Scientist: A lysine directly after two aspartates stands out in a loop of our target, the YlzJ-like protein from Bacilli. The binder is an antibody Fv, numbered sequentially along each chain.

Target: MILYTPLTQEEIFPEEENTNREYITYEGRSICVDKTAEGRYQLVQLLSTDPQDFLDDKFTPGRILP

Starting design: VH: EVQLVESGGGLVQPGRSLRLSCTASGFTLTYETMSWVRQAPGKGLEWVAEITDDFGNIHTEYAESVKGRFTISRDDSKSIVYLQMNSLRTEDTALYYCTRTDFELIKETKTVYTYMDVWGKGTTVTVSS VL: DIQMTQSPSSVSASVGDRVTITCRASQSISSALNWYQQKPGKAPKLLIYAASNLQSGVPSRFSGSGSGTDFTLTISSLQPEDFASYFCQQRNSTPYTFGGGTKVEME

Computed backbone of the complex, before any changes:
Amino acid sequence: MILYTPLTQEEIFPEEENTNREYITYEGRSICVDKTAEGRYQLVQLLSTDPQDFLDDKFTPGRILP
Amino acid sequence: EVQLVESGGGLVQPGRSLRLSCTASGFTLTYETMSWVRQAPGKGLEWVAEITDDFGNIHTEYAESVKGRFTISRDDSKSIVYLQMNSLRTEDTALYYCTRTDFELIKETKTVYTYMDVWGKGTTVTVSS
Amino acid sequence: DIQMTQSPSSVSASVGDRVTITCRASQSISSALNWYQQKPGKAPKLLIYAASNLQSGVPSRFSGSGSGTDFTLTISSLQPEDFASYFCQQRNSTPYTFGGGTKVEME
């Protein structure tokens, strides 16, 4: 089905916001996490200006913290 | 109730191997972060290795002094954490503690902090000619 | 690696004394600093996490302060069971280094 509207798809059908998504600090870096059903944090994205941090397994997307 | 019990220590010659075991009770190892910390006689504490299991995703970290010689592993079905120690040196002589690392989000700063909340009694490793 | 310099290495004190122990990190660790107590022949026990947060079951005479590089553990009124060794540990980055320890002994 094709919708013709002056609005973008996001404006018509906004994606559900992930209400479990949080921005926190972990070991001195800002990270974006999802809170799991078990009450733990799963890493979504590392927010770092240090390229070395992106090589650290501690900050791998998908990892359950700590 | 929550307990960690280490075993497998002993007297060994340099260059030999030894495997330590840490049996956990009162909690489930799944998702837990477990560590080994050692204390040489009359000395301070040294963090040795750490393992996190997110049920199939194994993450390990090592102190530089043991990297390549020691391997931390786990068997969650038996509630046991292992430390395989190869190519032992006299400077590896210590009391080896198993620990559990817990965490807390401090809401005021939105920061997750970690700490070692449970410690075993330790098992002694002596490396001597 | 982050070096943790702990002082003093020992202190002689009497019951009722105020005891202060310091740790200095070689670089900023924010508030990622924990304090452990170790009695002779026993495993370490967590006292304080995140610089100033008292672990459950730890008496309120223990307090921690500091941020960045300089941290302090204070025992406001020393009790007989407080004669022990005390260690700080940074948790900012691996390796999670400990201070050298402070032995608090009876005068």

Colleague: That is target Lys58. Any residue I don't call heavy or light is likewise the target's. Structures and binding effects alike are computed, so treat them as plausible estimates rather than measurements. Each variant is built on the incumbent, the best design so far, and compared with it.

Scientist: If the binder carried light Y96F, would binding get stronger?

Colleague: No, it is predicted to weaken. Light Tyr96, in CDR-L3, packs against Glu27 and hydrogen-bonds to it and Lys58. Phenylalanine lacks the hydroxyl, a likely cause, though the variant cannot be placed reliably. The starting design stays.

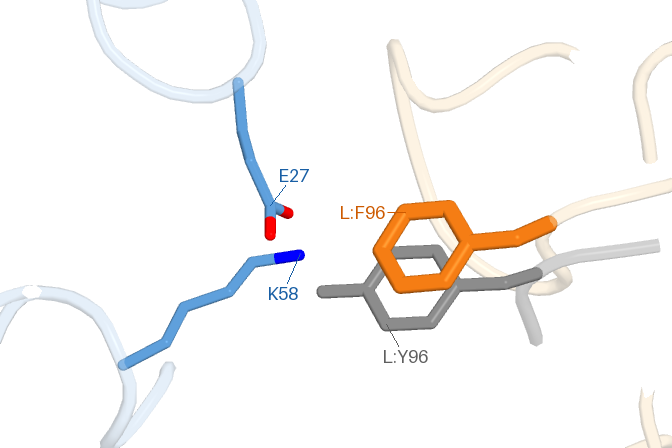
Light Y96F beside Glu27 and Lys58, with the old side chain gray, the new one orange and target residues blue. Here and below, any dashes link polar atoms that lie close in one sampled model; the description keeps to bonds found in a majority of the models.

Scientist: Does heavy F55E leave affinity intact?

Colleague: Predicted affinity actually increases, making this the incumbent. Neither side chain at this CDR-H2 position keeps steady contact with the target, so contacts don't explain the gain.

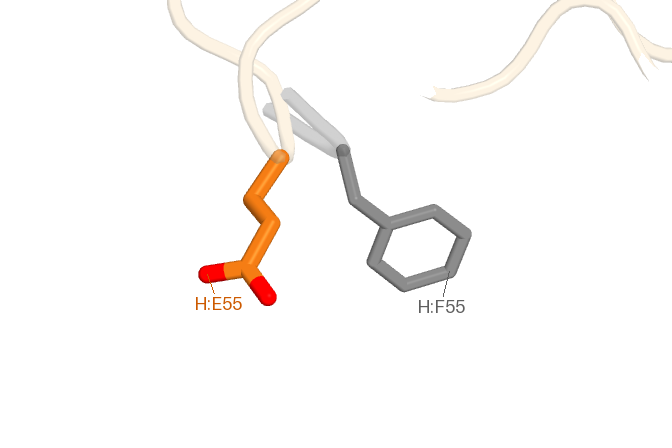
Heavy F55E, with no target residue close enough to draw.

Scientist: Is binding preserved, improved or reduced following heavy T52G/T114V?

Colleague: Greatly reduced, in the prediction. Heavy Thr52 in CDR-H2 grazes Arg63 and Pro66, and heavy Thr114 in CDR-H3 brushes Pro66. Glycine may loosen its loop, and valine removes a hydroxyl, but the variant's geometry is uncertain and neither substitution can be blamed alone.

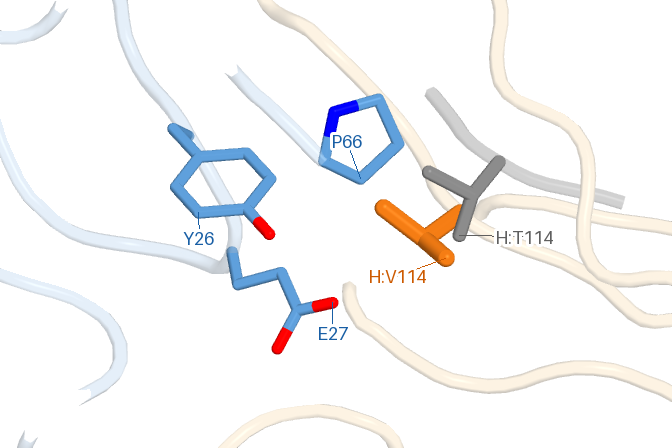
Heavy T114V with target Tyr26, Glu27 and Pro66.

Scientist: Would the heavy H59S variant bind less well than the incumbent?

Colleague: Yes, less well, as modelled. Heavy His59 in CDR-H2 hydrogen-bonds to Asp57 and rests against it and Arg63. Serine seems too short, only skimming Lys58 and Arg63. The incumbent's salt bridge from heavy Glu50 to Lys58 also goes, as does heavy Asp54's packing against Arg63.

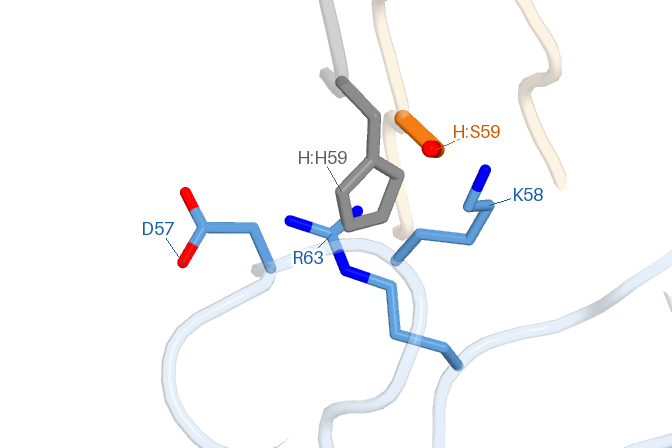
Heavy H59S with target Asp57, Lys58 and Arg63.

Scientist: Can heavy F103R with light S93D be regarded as beneficial?

Colleague: No, the pair is predicted to be detrimental. Heavy Phe103 in CDR-H3 lies against Arg40, Tyr41 and Pro66, while light Ser93 in CDR-L3 just reaches Glu27 and Arg29. The new charges might be repelled by Arg40 and Glu27 respectively, but no dependable structure emerges, and their effects cannot be separated.

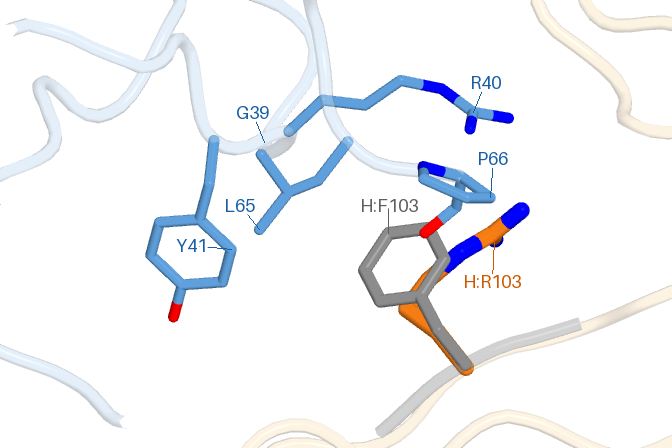
Heavy F103R with target Arg40, Tyr41 and Pro66.

Scientist: What's the binding outcome of heavy L105F with light R91K?

Colleague: A predicted improvement, and both carry forward. In the incumbent's CDR-H3, heavy Leu105 touches Ile24, whereas phenylalanine reaches Tyr41 too, plausibly covering more hydrophobic surface. Light position 91 in CDR-L3 only grazes Glu27 either way. Light Asn92 gains a backbone hydrogen bond with Gly28, while heavy Tyr31 loses its backbone bond to Arg40. The credit belongs to the pair.

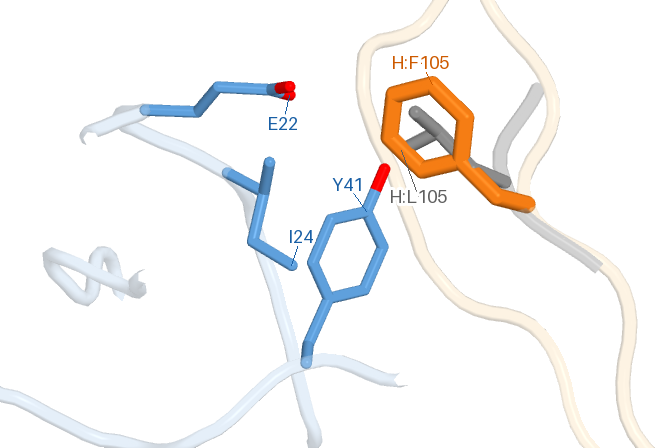
Heavy L105F with target Glu22, Ile24 and Tyr41.

Scientist: If the binder carried heavy V112S, would binding get stronger?

Colleague: No, it is expected to weaken sharply. Heavy Val112 in CDR-H3 pairs its backbone with Thr25 and sets its side chain against Tyr26 and Tyr41. Small, polar serine probably suits those rings poorly, although its placement is unresolved.

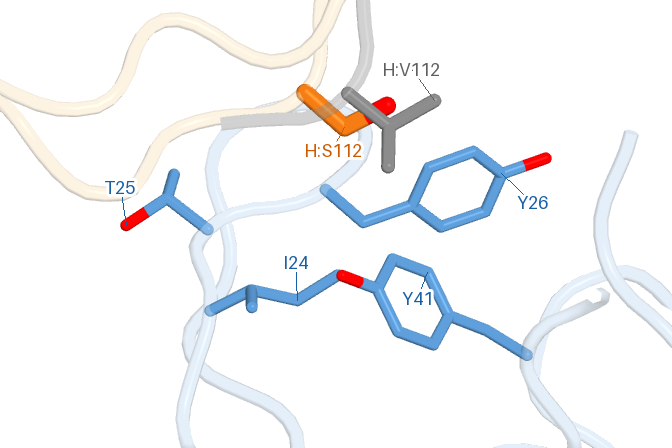
Heavy V112S with target Thr25, Tyr26 and Tyr41.

Scientist: Does heavy H59R leave affinity intact?

Colleague: No, computed affinity drops steeply. Arginine hydrogen-bonds to the Asp57 backbone but loses histidine's packing on that residue, and it presses a positive charge against Arg63, which probably repels it. The heavy Glu50 salt bridge and light Asn92 backbone bond vanish, though heavy Phe103 gains contact with Arg40 and heavy Thr114 with Pro66.

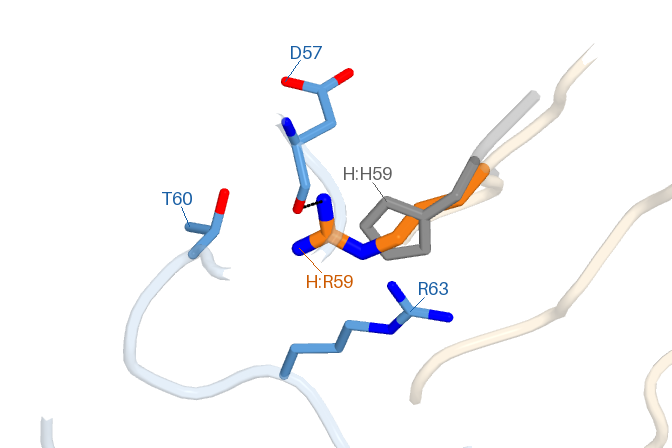
Heavy H59R with target Asp57, Thr60 and Arg63.

Scientist: Is binding preserved, improved or reduced following heavy V112L?

Colleague: Greatly improved, by prediction, and this becomes the incumbent. Leucine keeps the Thr25 backbone pairing and the Tyr26 and Tyr41 contacts, and extends to Leu65. Heavy Phe103 also settles against Arg40, and heavy Thr114 against Pro66. The longer nonpolar side chain apparently fills this patch better.

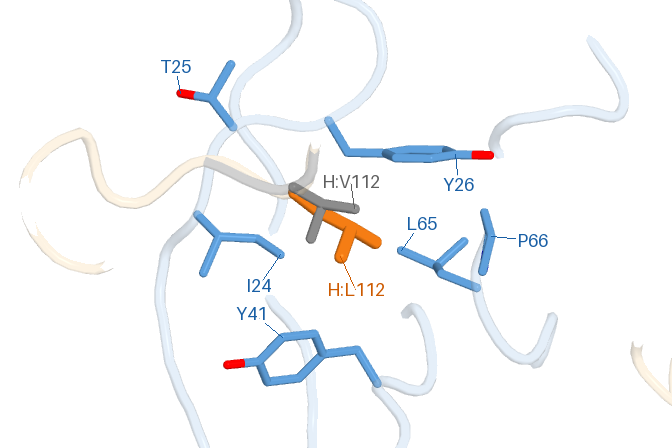
Heavy V112L with target Thr25, Tyr26, Tyr41 and Leu65.

Scientist: On this background, would light Y96F bind less well than the incumbent?

Colleague: Yes, far less well, as modelled. The ring still meets Glu27, but the hydrogen bonds to Glu27 and Lys58 disappear. Heavy Glu50 loses Lys58 and sits near negatively charged Glu27. Lys58 pairs with heavy Glu61 instead, and heavy Thr33 bonds to the Pro66 backbone. The hydroxyl seems to organize this charged cluster.

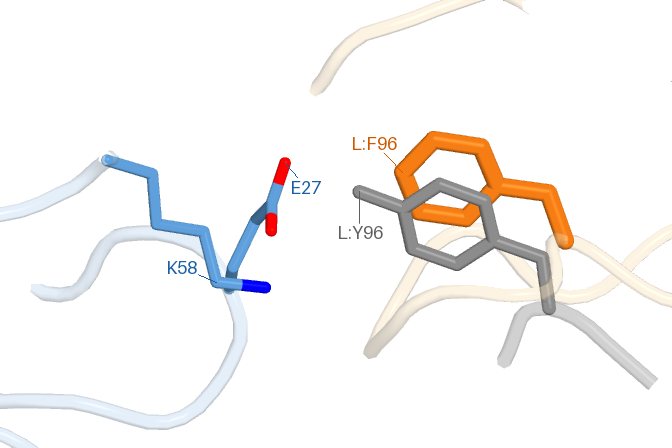
Light Y96F with target Glu27 and Lys58.

Scientist: Can heavy F103L with light Y96Q be regarded as beneficial?

Colleague: No, it is predicted to be strongly detrimental. Leucine keeps Pro66 but loses Arg40, and glutamine makes no lasting target contact. The heavy Glu50 salt bridge goes, as does heavy Phe105's contact with Tyr41, although heavy Glu32 gains a bridge to Arg40. Either lost ring could be responsible.

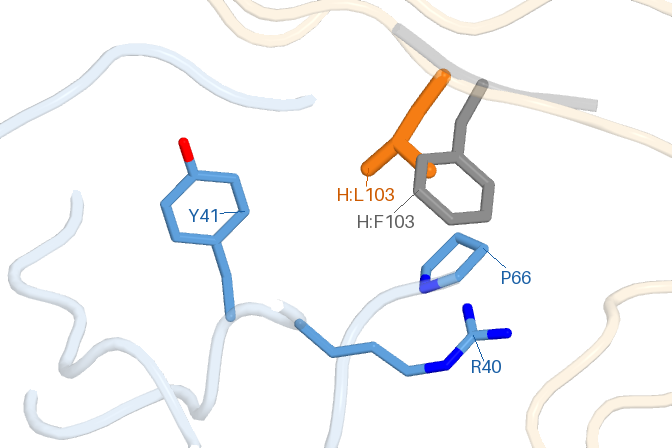
Heavy F103L with target Arg40, Tyr41 and Pro66.

Scientist: What's the binding outcome of light Y96H?

Colleague: A predicted reduction. Histidine keeps the packing and hydrogen bond with Glu27 but misses Lys58, which switches from heavy Glu50 to heavy Glu61. The shorter polar ring appears to do only part of tyrosine's job.

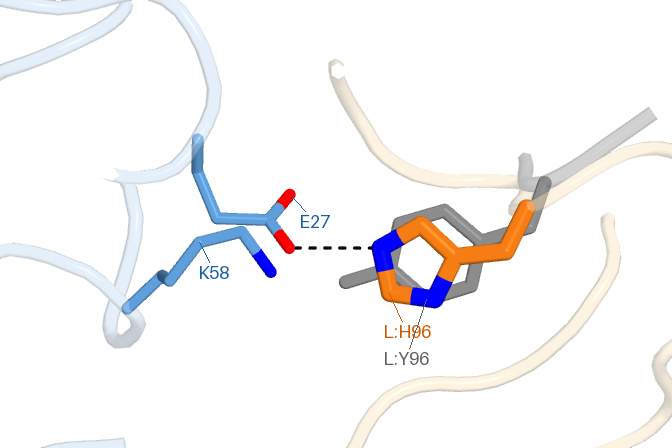
Light Y96H with target Glu27 and Lys58.

Scientist: If the binder carried heavy D54R and light Y96S, would binding get stronger?

Colleague: No, it is computed to weaken greatly. Heavy Asp54 in CDR-H2 lies against Arg63 and Ile64 and hydrogen-bonds to the Ile64 backbone. Arginine keeps the Ile64 contacts but brings positive charge beside Arg40. Serine lets go of Glu27 and Lys58, and heavy Leu112 loses Leu65. Both substitutions could contribute.

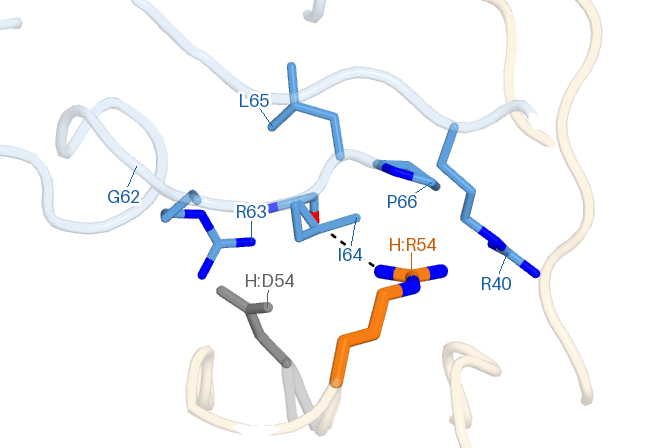
Heavy D54R with target Arg40, Arg63 and Ile64.

Scientist: Does heavy K110M leave affinity intact?

Colleague: Yes, predicted affinity is about the same, and the incumbent stays. This CDR-H3 position bonds to Thr25 backbone to backbone, which methionine also does.

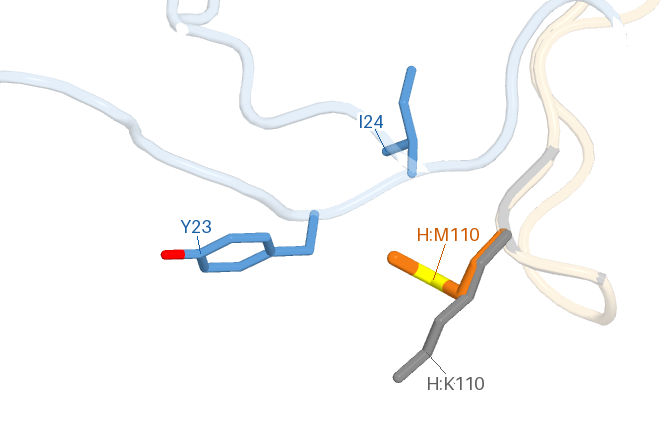
Heavy K110M with target Tyr23 and Ile24.

Scientist: Is binding preserved, improved or reduced following heavy D54S?

Colleague: Reduced, in the prediction. Serine retains the Arg63 and Ile64 contacts, so those don't explain it. Losing negative charge near Arg63 may matter, as may shifts elsewhere: heavy Glu50 loses Lys58, heavy His59 loses Arg63, and heavy Leu112 loses Tyr41.

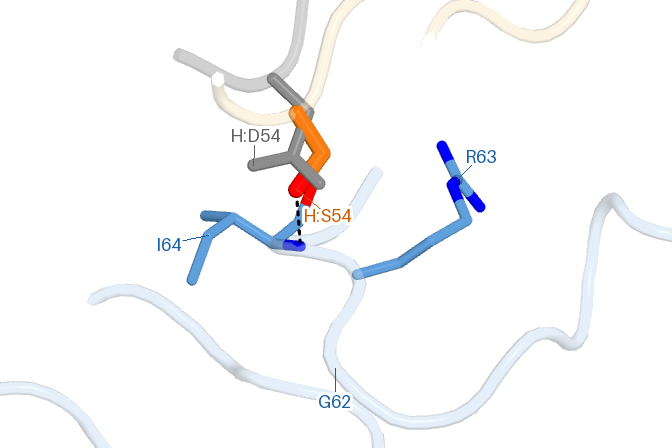
Heavy D54S with target Gly62, Arg63 and Ile64.

Scientist: Would light T94H bind less well than the incumbent?

Colleague: No, it is expected to bind about as well, and it is not kept. Light Thr94 in CDR-L3 hardly reaches Glu27 and Lys58. Histidine hydrogen-bonds to Asp56 and leans on Lys58, but perhaps that only repays the cost of displacing water.

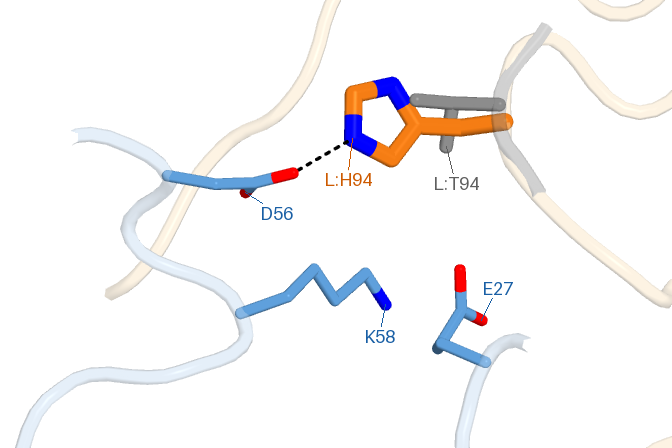
Light T94H with target Glu27, Asp56 and Lys58.

Scientist: Which design ranks best overall?

Colleague: The one carrying heavy F55E/L105F/V112L and light R91K. It is predicted to bind far better than the start, with a confidently modelled interface.

Final design: VH: EVQLVESGGGLVQPGRSLRLSCTASGFTLTYETMSWVRQAPGKGLEWVAEITDDEGNIHTEYAESVKGRFTISRDDSKSIVYLQMNSLRTEDTALYYCTRTDFEFIKETKTLYTYMDVWGKGTTVTVSS VL: DIQMTQSPSSVSASVGDRVTITCRASQSISSALNWYQQKPGKAPKLLIYAASNLQSGVPSRFSGSGSGTDFTLTISSLQPEDFASYFCQQKNSTPYTFGGGTKVEME

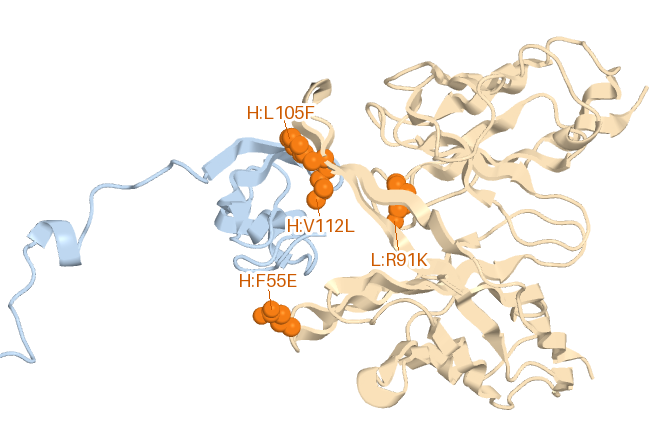
The final complex, with the target pale blue, the binder pale orange and side chains that differ from the start as orange spheres.

Scientist: What does this target want from a binder?

Colleague: The predictions favor a CDR-H3 that pairs its backbone with Thr25 and covers the neighboring hydrophobic surface. Heavy 112 does best with leucine among the residues tried, while heavy 110 accepts lysine or methionine. Phenylalanines at heavy 103 and 105 fit this picture, though the evidence comes only from paired substitutions.

At the charged loops, they favor light Tyr96 linking Glu27 and Lys58, heavy Glu50 paired with Lys58, heavy His59 against Asp57, and heavy Asp54 beside Arg63. Glutamate is preferred to phenylalanine at heavy 55, for unclear reasons. They disfavor replacing light Tyr96, putting serine at heavy 54, 59 or 112, and bringing arginine near Arg63 or, less certainly, Arg40.